# Side-chain preferences of a nanobody against DNA polymerase III subunit chi

An arginine projects from a helix of *Dethiosulfatarculus sandiegensis* DNA polymerase III subunit chi, between hydrophobic side chains and other basic residues. It offered the nanobody studied here both a charged tip and an aliphatic stem. All structures and binding effects were computed, and experiments might show otherwise.

Target sequence: MFVMDAVRHEFVNLAKVGLAPEKACARLAASLQAGGERVLILCADETQAREMDRLLWEFDPVSFVPHGLMTEEGAEQEPVLICFGEASNRNQAEILISLYIPELPFTGGFKHVIQFVPAEDGPELKKARDRYRELKNSGMQLMHTTHLN

Starting nanobody, numbered sequentially: QVQLQESGGGLVQAGGSLRLSCATSTHLSSRYAMAWFRQAPGKEREFVAVLFLGSGSTDYANSVKNRFTISRDNAKNTVYLQMNSLKPEDTAVYYCAASTNLLAIDDPDSIDNWGQGTQVTVSS

Co-folded model of the target and the binder:
Amino acid sequence: MFVMDAVRHEFVNLAKVGLAPEKACARLAASLQAGGERVLILCADETQAREMDRLLWEFDPVSFVPHGLMTEEGAEQEPVLICFGEASNRNQAEILISLYIPELPFTGGFKHVIQFVPAEDGPELKKARDRYRELKNSGMQLMHTTHLN
Amino acid sequence: QVQLQESGGGLVQAGGSLRLSCATSTHLSSRYAMAWFRQAPGKEREFVAVLFLGSGSTDYANSVKNRFTISRDNAKNTVYLQMNSLKPEDTAVYYCAASTNLLAIDDPDSIDNWGQGTQVTVSS
Repeated sequence: MFVMDAVRHEFVNLAKVGLAPEKACARLAASLQAGGERVLILCADETQAREMDRLLWEFDPVSFVPHGLMTEEGAEQEPVLICFGEASNRNQAEILISLYIPELPFTGGFKHVIQFVPAEDGPELKKARDRYRELKNSGMQLMHTTHLN
Repeated sequence: QVQLQESGGGLVQAGGSLRLSCATSTHLSSRYAMAWFRQAPGKEREFVAVLFLGSGSTDYANSVKNRFTISRDNAKNTVYLQMNSLKPEDTAVYYCAASTNLLAIDDPDSIDNWGQGTQVTVSS
């Protein structure tokens, strides 16, 4: 018997990467999409989702990152989907990039979950620390990323 | 790399108090957190307390909450652990850590730079 559904949880250290979370997210999504992956981006609110949409549109002046915003008709067909509000894997993504710490049960539908460690102490760092400890205690695959290529 | 020097350990009766010090080799910026860990004989190192240098906020292991206080003196590059109402179960070697890895500052497996530690022995 082998484990086929182990979810990899990746924590991207924003202080060490040196990027705002939205810019780190855009870089990751662009790279994953270029490698053929389907990605769901989960934003805390509509304002953040519209900023993600703008960043992906403007990411590379000579190429286009195929993506959709959840409010647009046909967005679920795109390899990168930007969502806010209630979390739903509407584009059949295998990879979740979440700009907040997502509800743990939702993460089980992905092979790879990417979330961010805030550069500053505060409530969001506490949530990230608690999630990290929870996942480590459960024996999940954990990755702590301090550099983006 | 920040060098850490713990001091202030010793033998104390149960119910007593002790203050540990951790001097750092350089001034640490607001990006750092400072933490105390301890290791009892035959046990793994366990988290005790953390101070986030940016916000000044603190957090504690449940076993020491309301008895131990972590604080700092920026003028001396020193962090303290005030230990009150000591119990025999607090007997351990106490270690200091400093890191910008705020995610895992309270996880001993993530710490790669330890001081030599200071022994605290609480007799009943």

That arginine, target Arg129, initially formed salt bridges with binder Asp59 in CDR2 and Asp106 in CDR3. Each variant carried substitutions in the reference, the best binder so far.

## 1. Positions 102 and 105

Leu102→Phe with Ile105→Leu, both in CDR3, ranked far worse. Leu102 had rested against target Leu125, while Ile105 grazed Arg129. An aromatic ring may have fitted poorly, but no reliable pose emerged to confirm this.

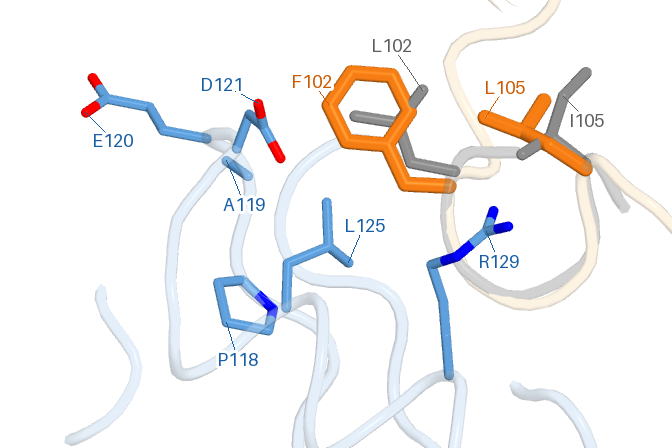
Leu102→Phe and Ile105→Leu near target Leu125 and Arg129, with old side chains gray, new ones orange and target residues blue. Throughout, dashed lines are the polar contacts of just the one model drawn; the discussion ignores those that don't recur across predictions.

## 2. Positions 52, 55, 102 and 107

Phe52→Leu, Ser55→Thr, Leu102→Glu and Asp107→Glu made predicted binding far weaker. The binder could not be placed confidently. Phe52 and Leu102 had both covered target Leu125, which a smaller side chain and a carboxylate would plausibly shield less well.

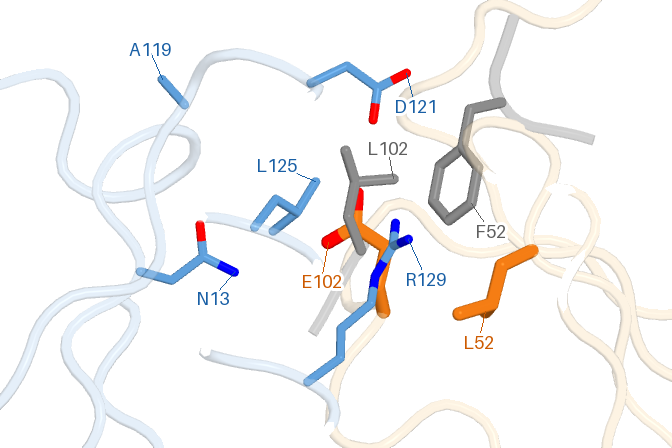
Leu102→Glu and Phe52→Leu near target Asp121, Leu125 and Arg129.

## 3. Positions 52 and 105

With Phe52→Arg and Ile105→Gln, predicted binding was greatly reduced. Phe52 had lain against target Asp121, Leu125 and Arg129. Arginine there might repel Arg129, although the new pose was too uncertain to tell.

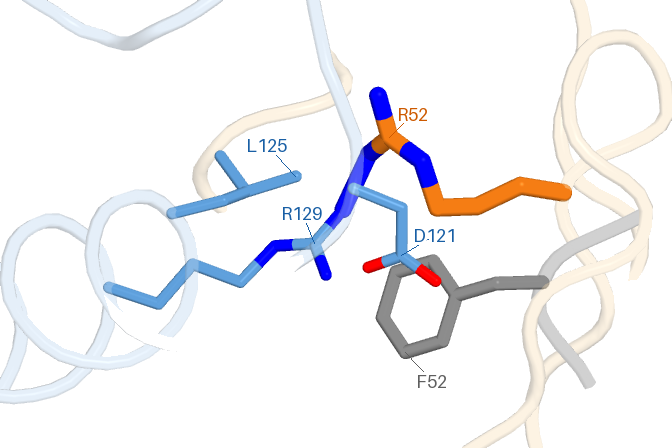
Phe52→Arg beside target Asp121, Leu125 and Arg129.

## 4. Positions 101 and 109

Asn101→Ile and Asp109→Ile ranked far worse, leaving no dependable pose. Asn101 had only brushed target Asn13 and His144, whereas Asp109 had formed a salt bridge with target Lys136 that isoleucine could not reproduce.

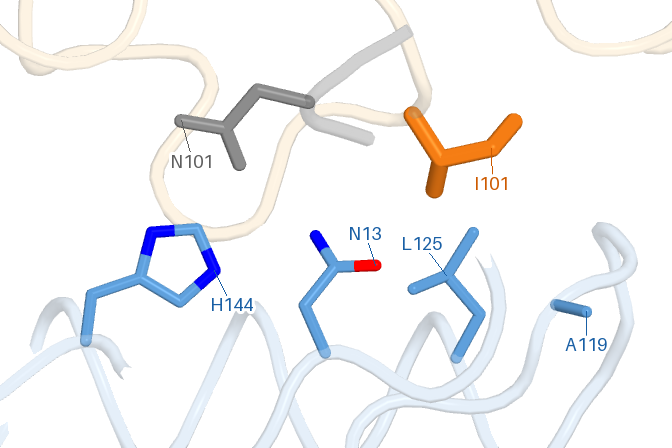
Asn101→Ile, laid onto the earlier design's pose, near target Asn13 and His144.

## 5. Positions 101 and 106

The modelled interaction got weaker with Asn101→Gln and Asp106→Asn. Gln101 found no lasting partner, and neutral Asn106 only skimmed target Arg129 and Arg133, where aspartate had made salt bridges. Losing these without replacement probably contributed.

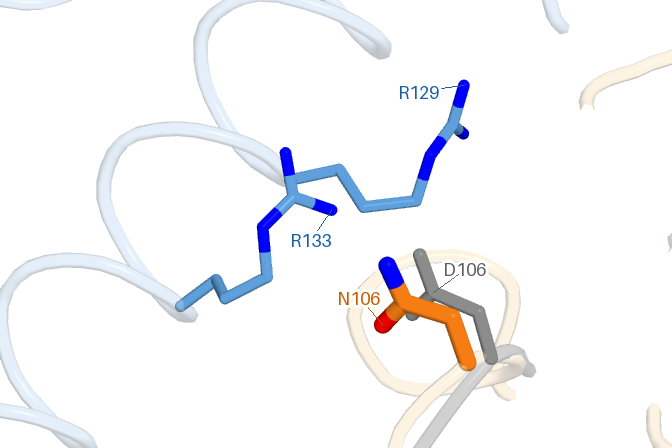
Asp106→Asn beside target Arg129 and Arg133.

## 6. Positions 105 and 109

Ile105→Leu with Asp109→Ser sharply reduced predicted binding, and the pose became unreliable. The bridge from Asp109 to target Lys136 was again removed, suggesting that it mattered, though Ile105→Leu had also featured in an earlier large loss.

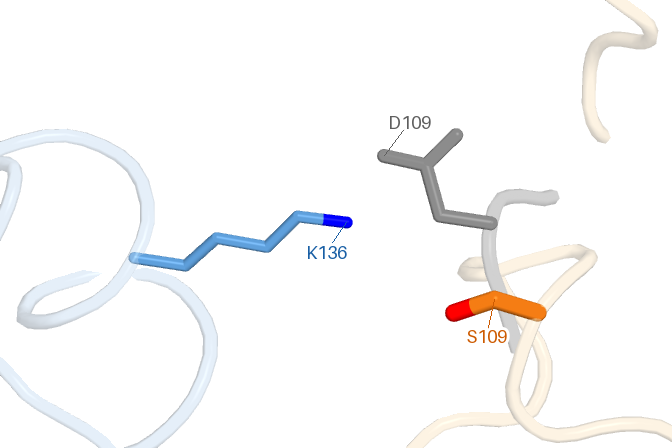
Asp109→Ser beside target Lys136.

## 7. Positions 55 and 106

Ser55→Glu and Asp106→His left predicted binding essentially unchanged and were not kept. Glu55 exchanged a hydrogen bond to target Asp121 for a close approach of like charges. His106 packed against target Arg129 and Arg133 and hydrogen-bonded to the latter, perhaps compensating for the lost salt bridges as asparagine had not.

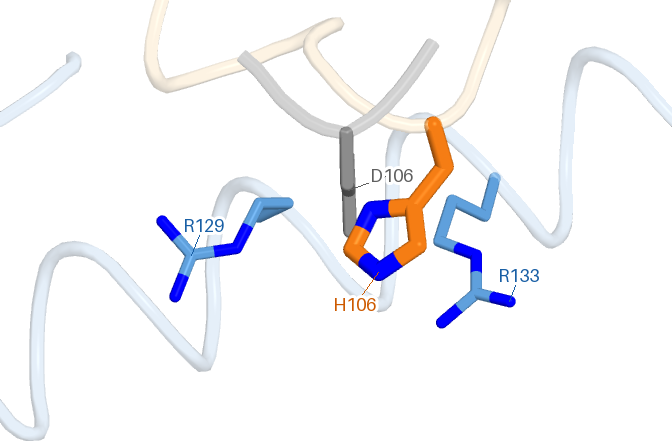
Asp106→His beside target Arg129 and Arg133.

## 8. Positions 104 and 105

The variant carrying Ala104→Thr and Ile105→Asn ranked about the same, so the reference stood. Glancing contacts became packing of Thr104 against target Tyr132 and a hydrogen bond from Asn105 to Arg129. However, the pose shifted and binder Asp59 lost its bridge to Arg129, possibly cancelling the gains.

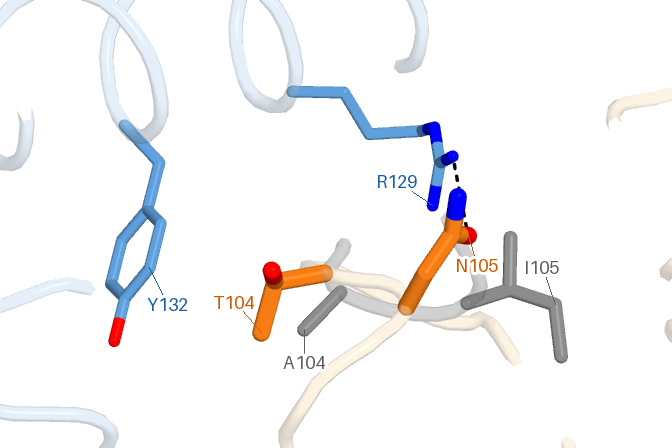
Ala104→Thr and Ile105→Asn near target Arg129 and Tyr132.

## 9. Positions 106 and 110

Asp106→Glu and Ser110→Tyr improved predicted binding, giving a new reference. The longer acid kept the bridges to target Arg129 and Arg133. Tyr110 reached target His144, whereas serine had lacked a stable contact, and binder Asp107 gained a hydrogen bond to target Tyr132. The added aromatic packing may have helped, but neither substitution was tested alone.

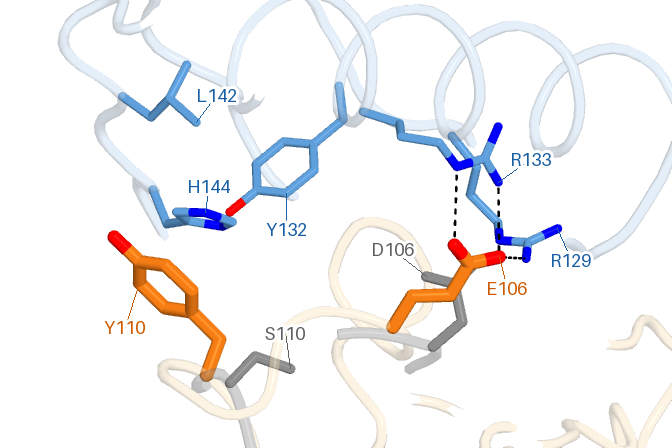
Asp106→Glu and Ser110→Tyr with target Arg129, Tyr132, Arg133 and His144.

## 10. Positions 57 and 104

With Ser57→Asn and Ala104→Val, predicted binding was stronger, and both were carried forward. Asn57 restored a hydrogen bond to target Asp121 that serine no longer held. Val104 extended alanine's packing from target Tyr132 to His144, as might be expected of a larger nonpolar group near two rings. Either could explain the gain.

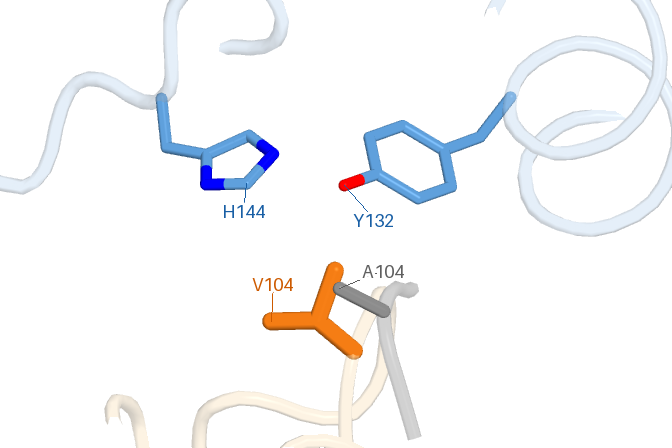
Ala104→Val beside target Tyr132 and His144.

## 11. Positions 103 and 108

Leu103→Phe and Pro108→Ser made no appreciable difference to predicted binding and were set aside. Leu103 had occupied a largely hydrophobic patch formed by target Phe11, Val117, Ala128, Arg129 and Tyr132. Phenylalanine also reached Leu125 and His144, but a backbone hydrogen bond to Arg129 disappeared, as did contacts from CDR1. Position 108 had no persistent partner in either form.

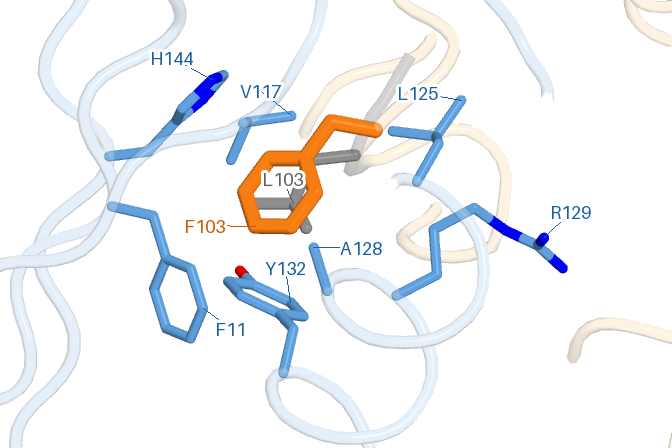
Leu103→Phe among target Phe11, Val117, Leu125, Tyr132 and His144.

## 12. Positions 31, 52, 103 and 104

Together, Arg31→Tyr, Phe52→Met, Leu103→Tyr and Val104→Thr ranked far worse. No trustworthy pose resulted. The hydroxyls at 103 and 104 may have been costly to bury, but Arg31 had also packed against target Ala119, and Phe52 against Asp121 and Leu125, so the cause remained unresolved.

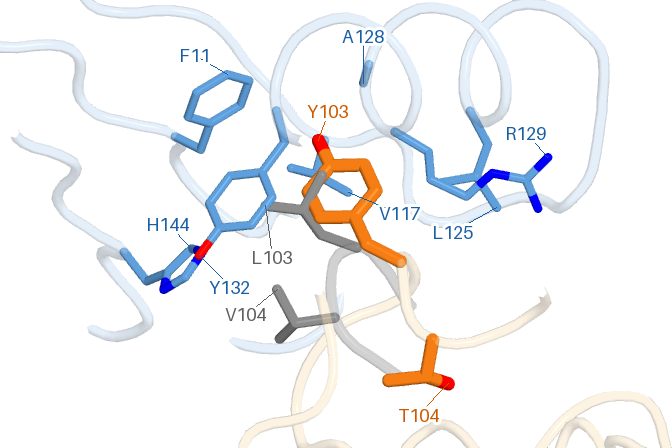
Leu103→Tyr and Val104→Thr near target Phe11, Tyr132 and His144.

## 13. Positions 101, 103, 106 and 112

Asn101→Lys, Leu103→Glu, Glu106→Asp and Asp112→Glu made the modelled interaction far weaker. Glu103 hydrogen-bonded to target His144 but lost Phe11 and Tyr132, and its charge probably suited the patch poorly. Lys101 gave up a hydrogen bond to target Asn13, and Glu112 a salt bridge to target Lys16. Asp106 paired with both Arg129 and Arg133.

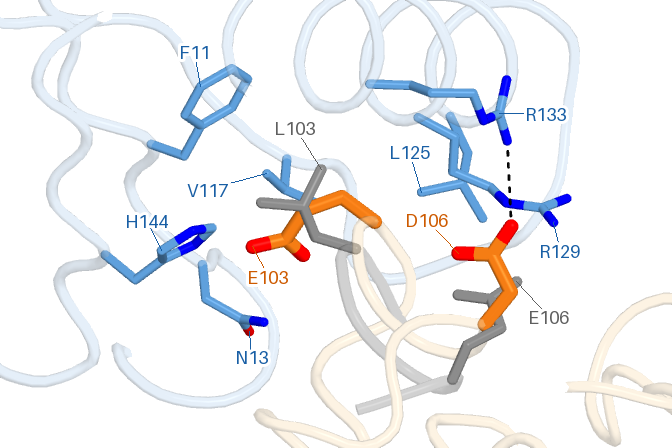
Leu103→Glu and Glu106→Asp with target Phe11, Arg129, Arg133 and His144.

## 14. Positions 102 and 110

Leu102→Tyr and Tyr110→Phe reduced predicted binding. Tyr102 still met target Leu125 but lost packing with Glu120 and a backbone hydrogen bond to Arg129. Phe110 left target His144 and only grazed Tyr132 and Lys136, hinting that the hydroxyl had helped position the ring.

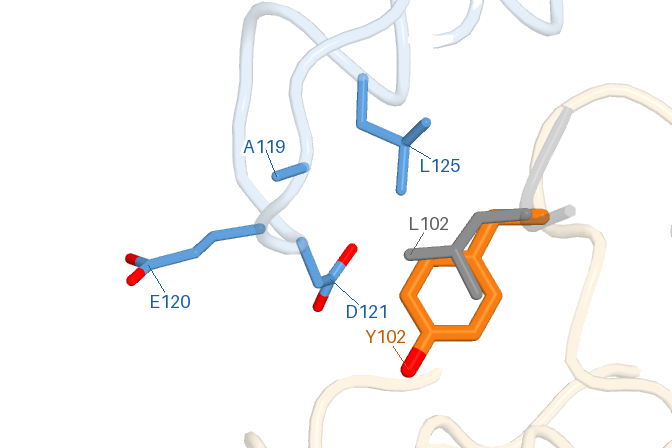
Leu102→Tyr near target Glu120, Asp121 and Leu125.

## 15. Positions 30, 31, 52 and 103

After Ser30→His, Arg31→Ile, Phe52→Leu and Leu103→Thr, predicted binding was much weaker and the placement uncertain. In CDR1, Ser30 had hydrogen-bonded to target Glu120 and Arg31 had touched Ala119. Small, polar threonine may also have underfilled the hydrophobic patch.

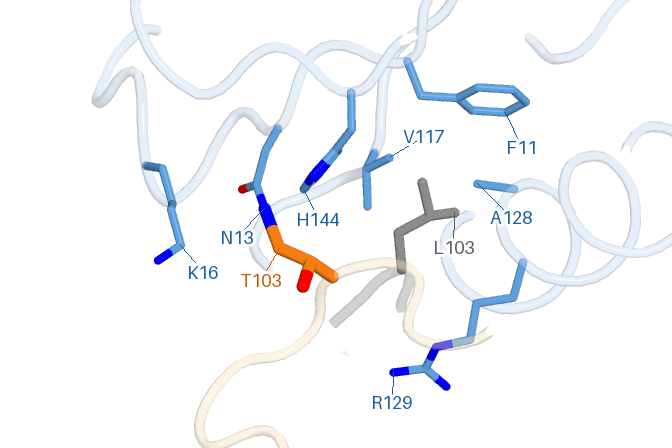
Leu103→Thr near target Phe11, Val117 and Ala128.

## 16. Positions 100, 101, 103 and 108

Thr100→Asn, Asn101→Trp, Leu103→Phe and Pro108→Ser ranked better, and all were retained. Trp101 traded a hydrogen bond to target Asn13 for packing across Lys16, His144 and Thr146, while Asn100 lost threonine's hydrogen bond to Lys16. Phe103 again spread over the hydrophobic patch. Because the substitutions at 103 and 108 had been neutral in variant 11, the gain appeared to require the changes at 100 or 101, most plausibly the broad indole ring.

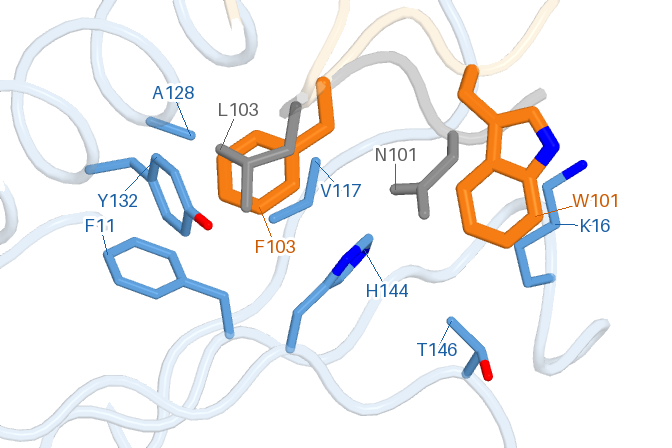
Leu103→Phe and Asn101→Trp with target Phe11, Lys16, His144 and Thr146.

## The final design and the target's preferences

Variant 16 was the best overall, ranking far better than the start with a confidently predicted interface. It combined Ser57→Asn, Thr100→Asn, Asn101→Trp, Leu103→Phe, Ala104→Val, Asp106→Glu, Pro108→Ser and Ser110→Tyr.

Final sequence: QVQLQESGGGLVQAGGSLRLSCATSTHLSSRYAMAWFRQAPGKEREFVAVLFLGSGNTDYANSVKNRFTISRDNAKNTVYLQMNSLKPEDTAVYYCAASNWLFVIEDSDYIDNWGQGTQVTVSS

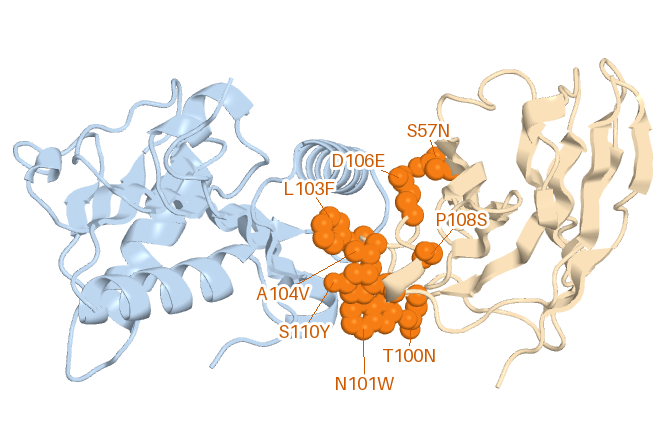
The final complex, with the target pale blue, the binder pale orange and side chains differing from the start as orange spheres.

The predictions favored a hydrophobic CDR3 core: leucine or phenylalanine at 103 against target Phe11, Val117 and Tyr132, leucine at 102 against Leu125, and binder Trp101, Val104 and Tyr110 around target His144. Binder acids at 59, 106 and 107 complemented the basic helix, while in CDR2, Phe52 supplied packing and Ser55 and Asn57 hydrogen-bonded to target Asp121.

The predictions disfavored variants that put polar or charged side chains at 103, or replaced binder Phe52, Leu102 or Asp109. Since substitutions always came in combination, these preferences for individual positions remained inferences.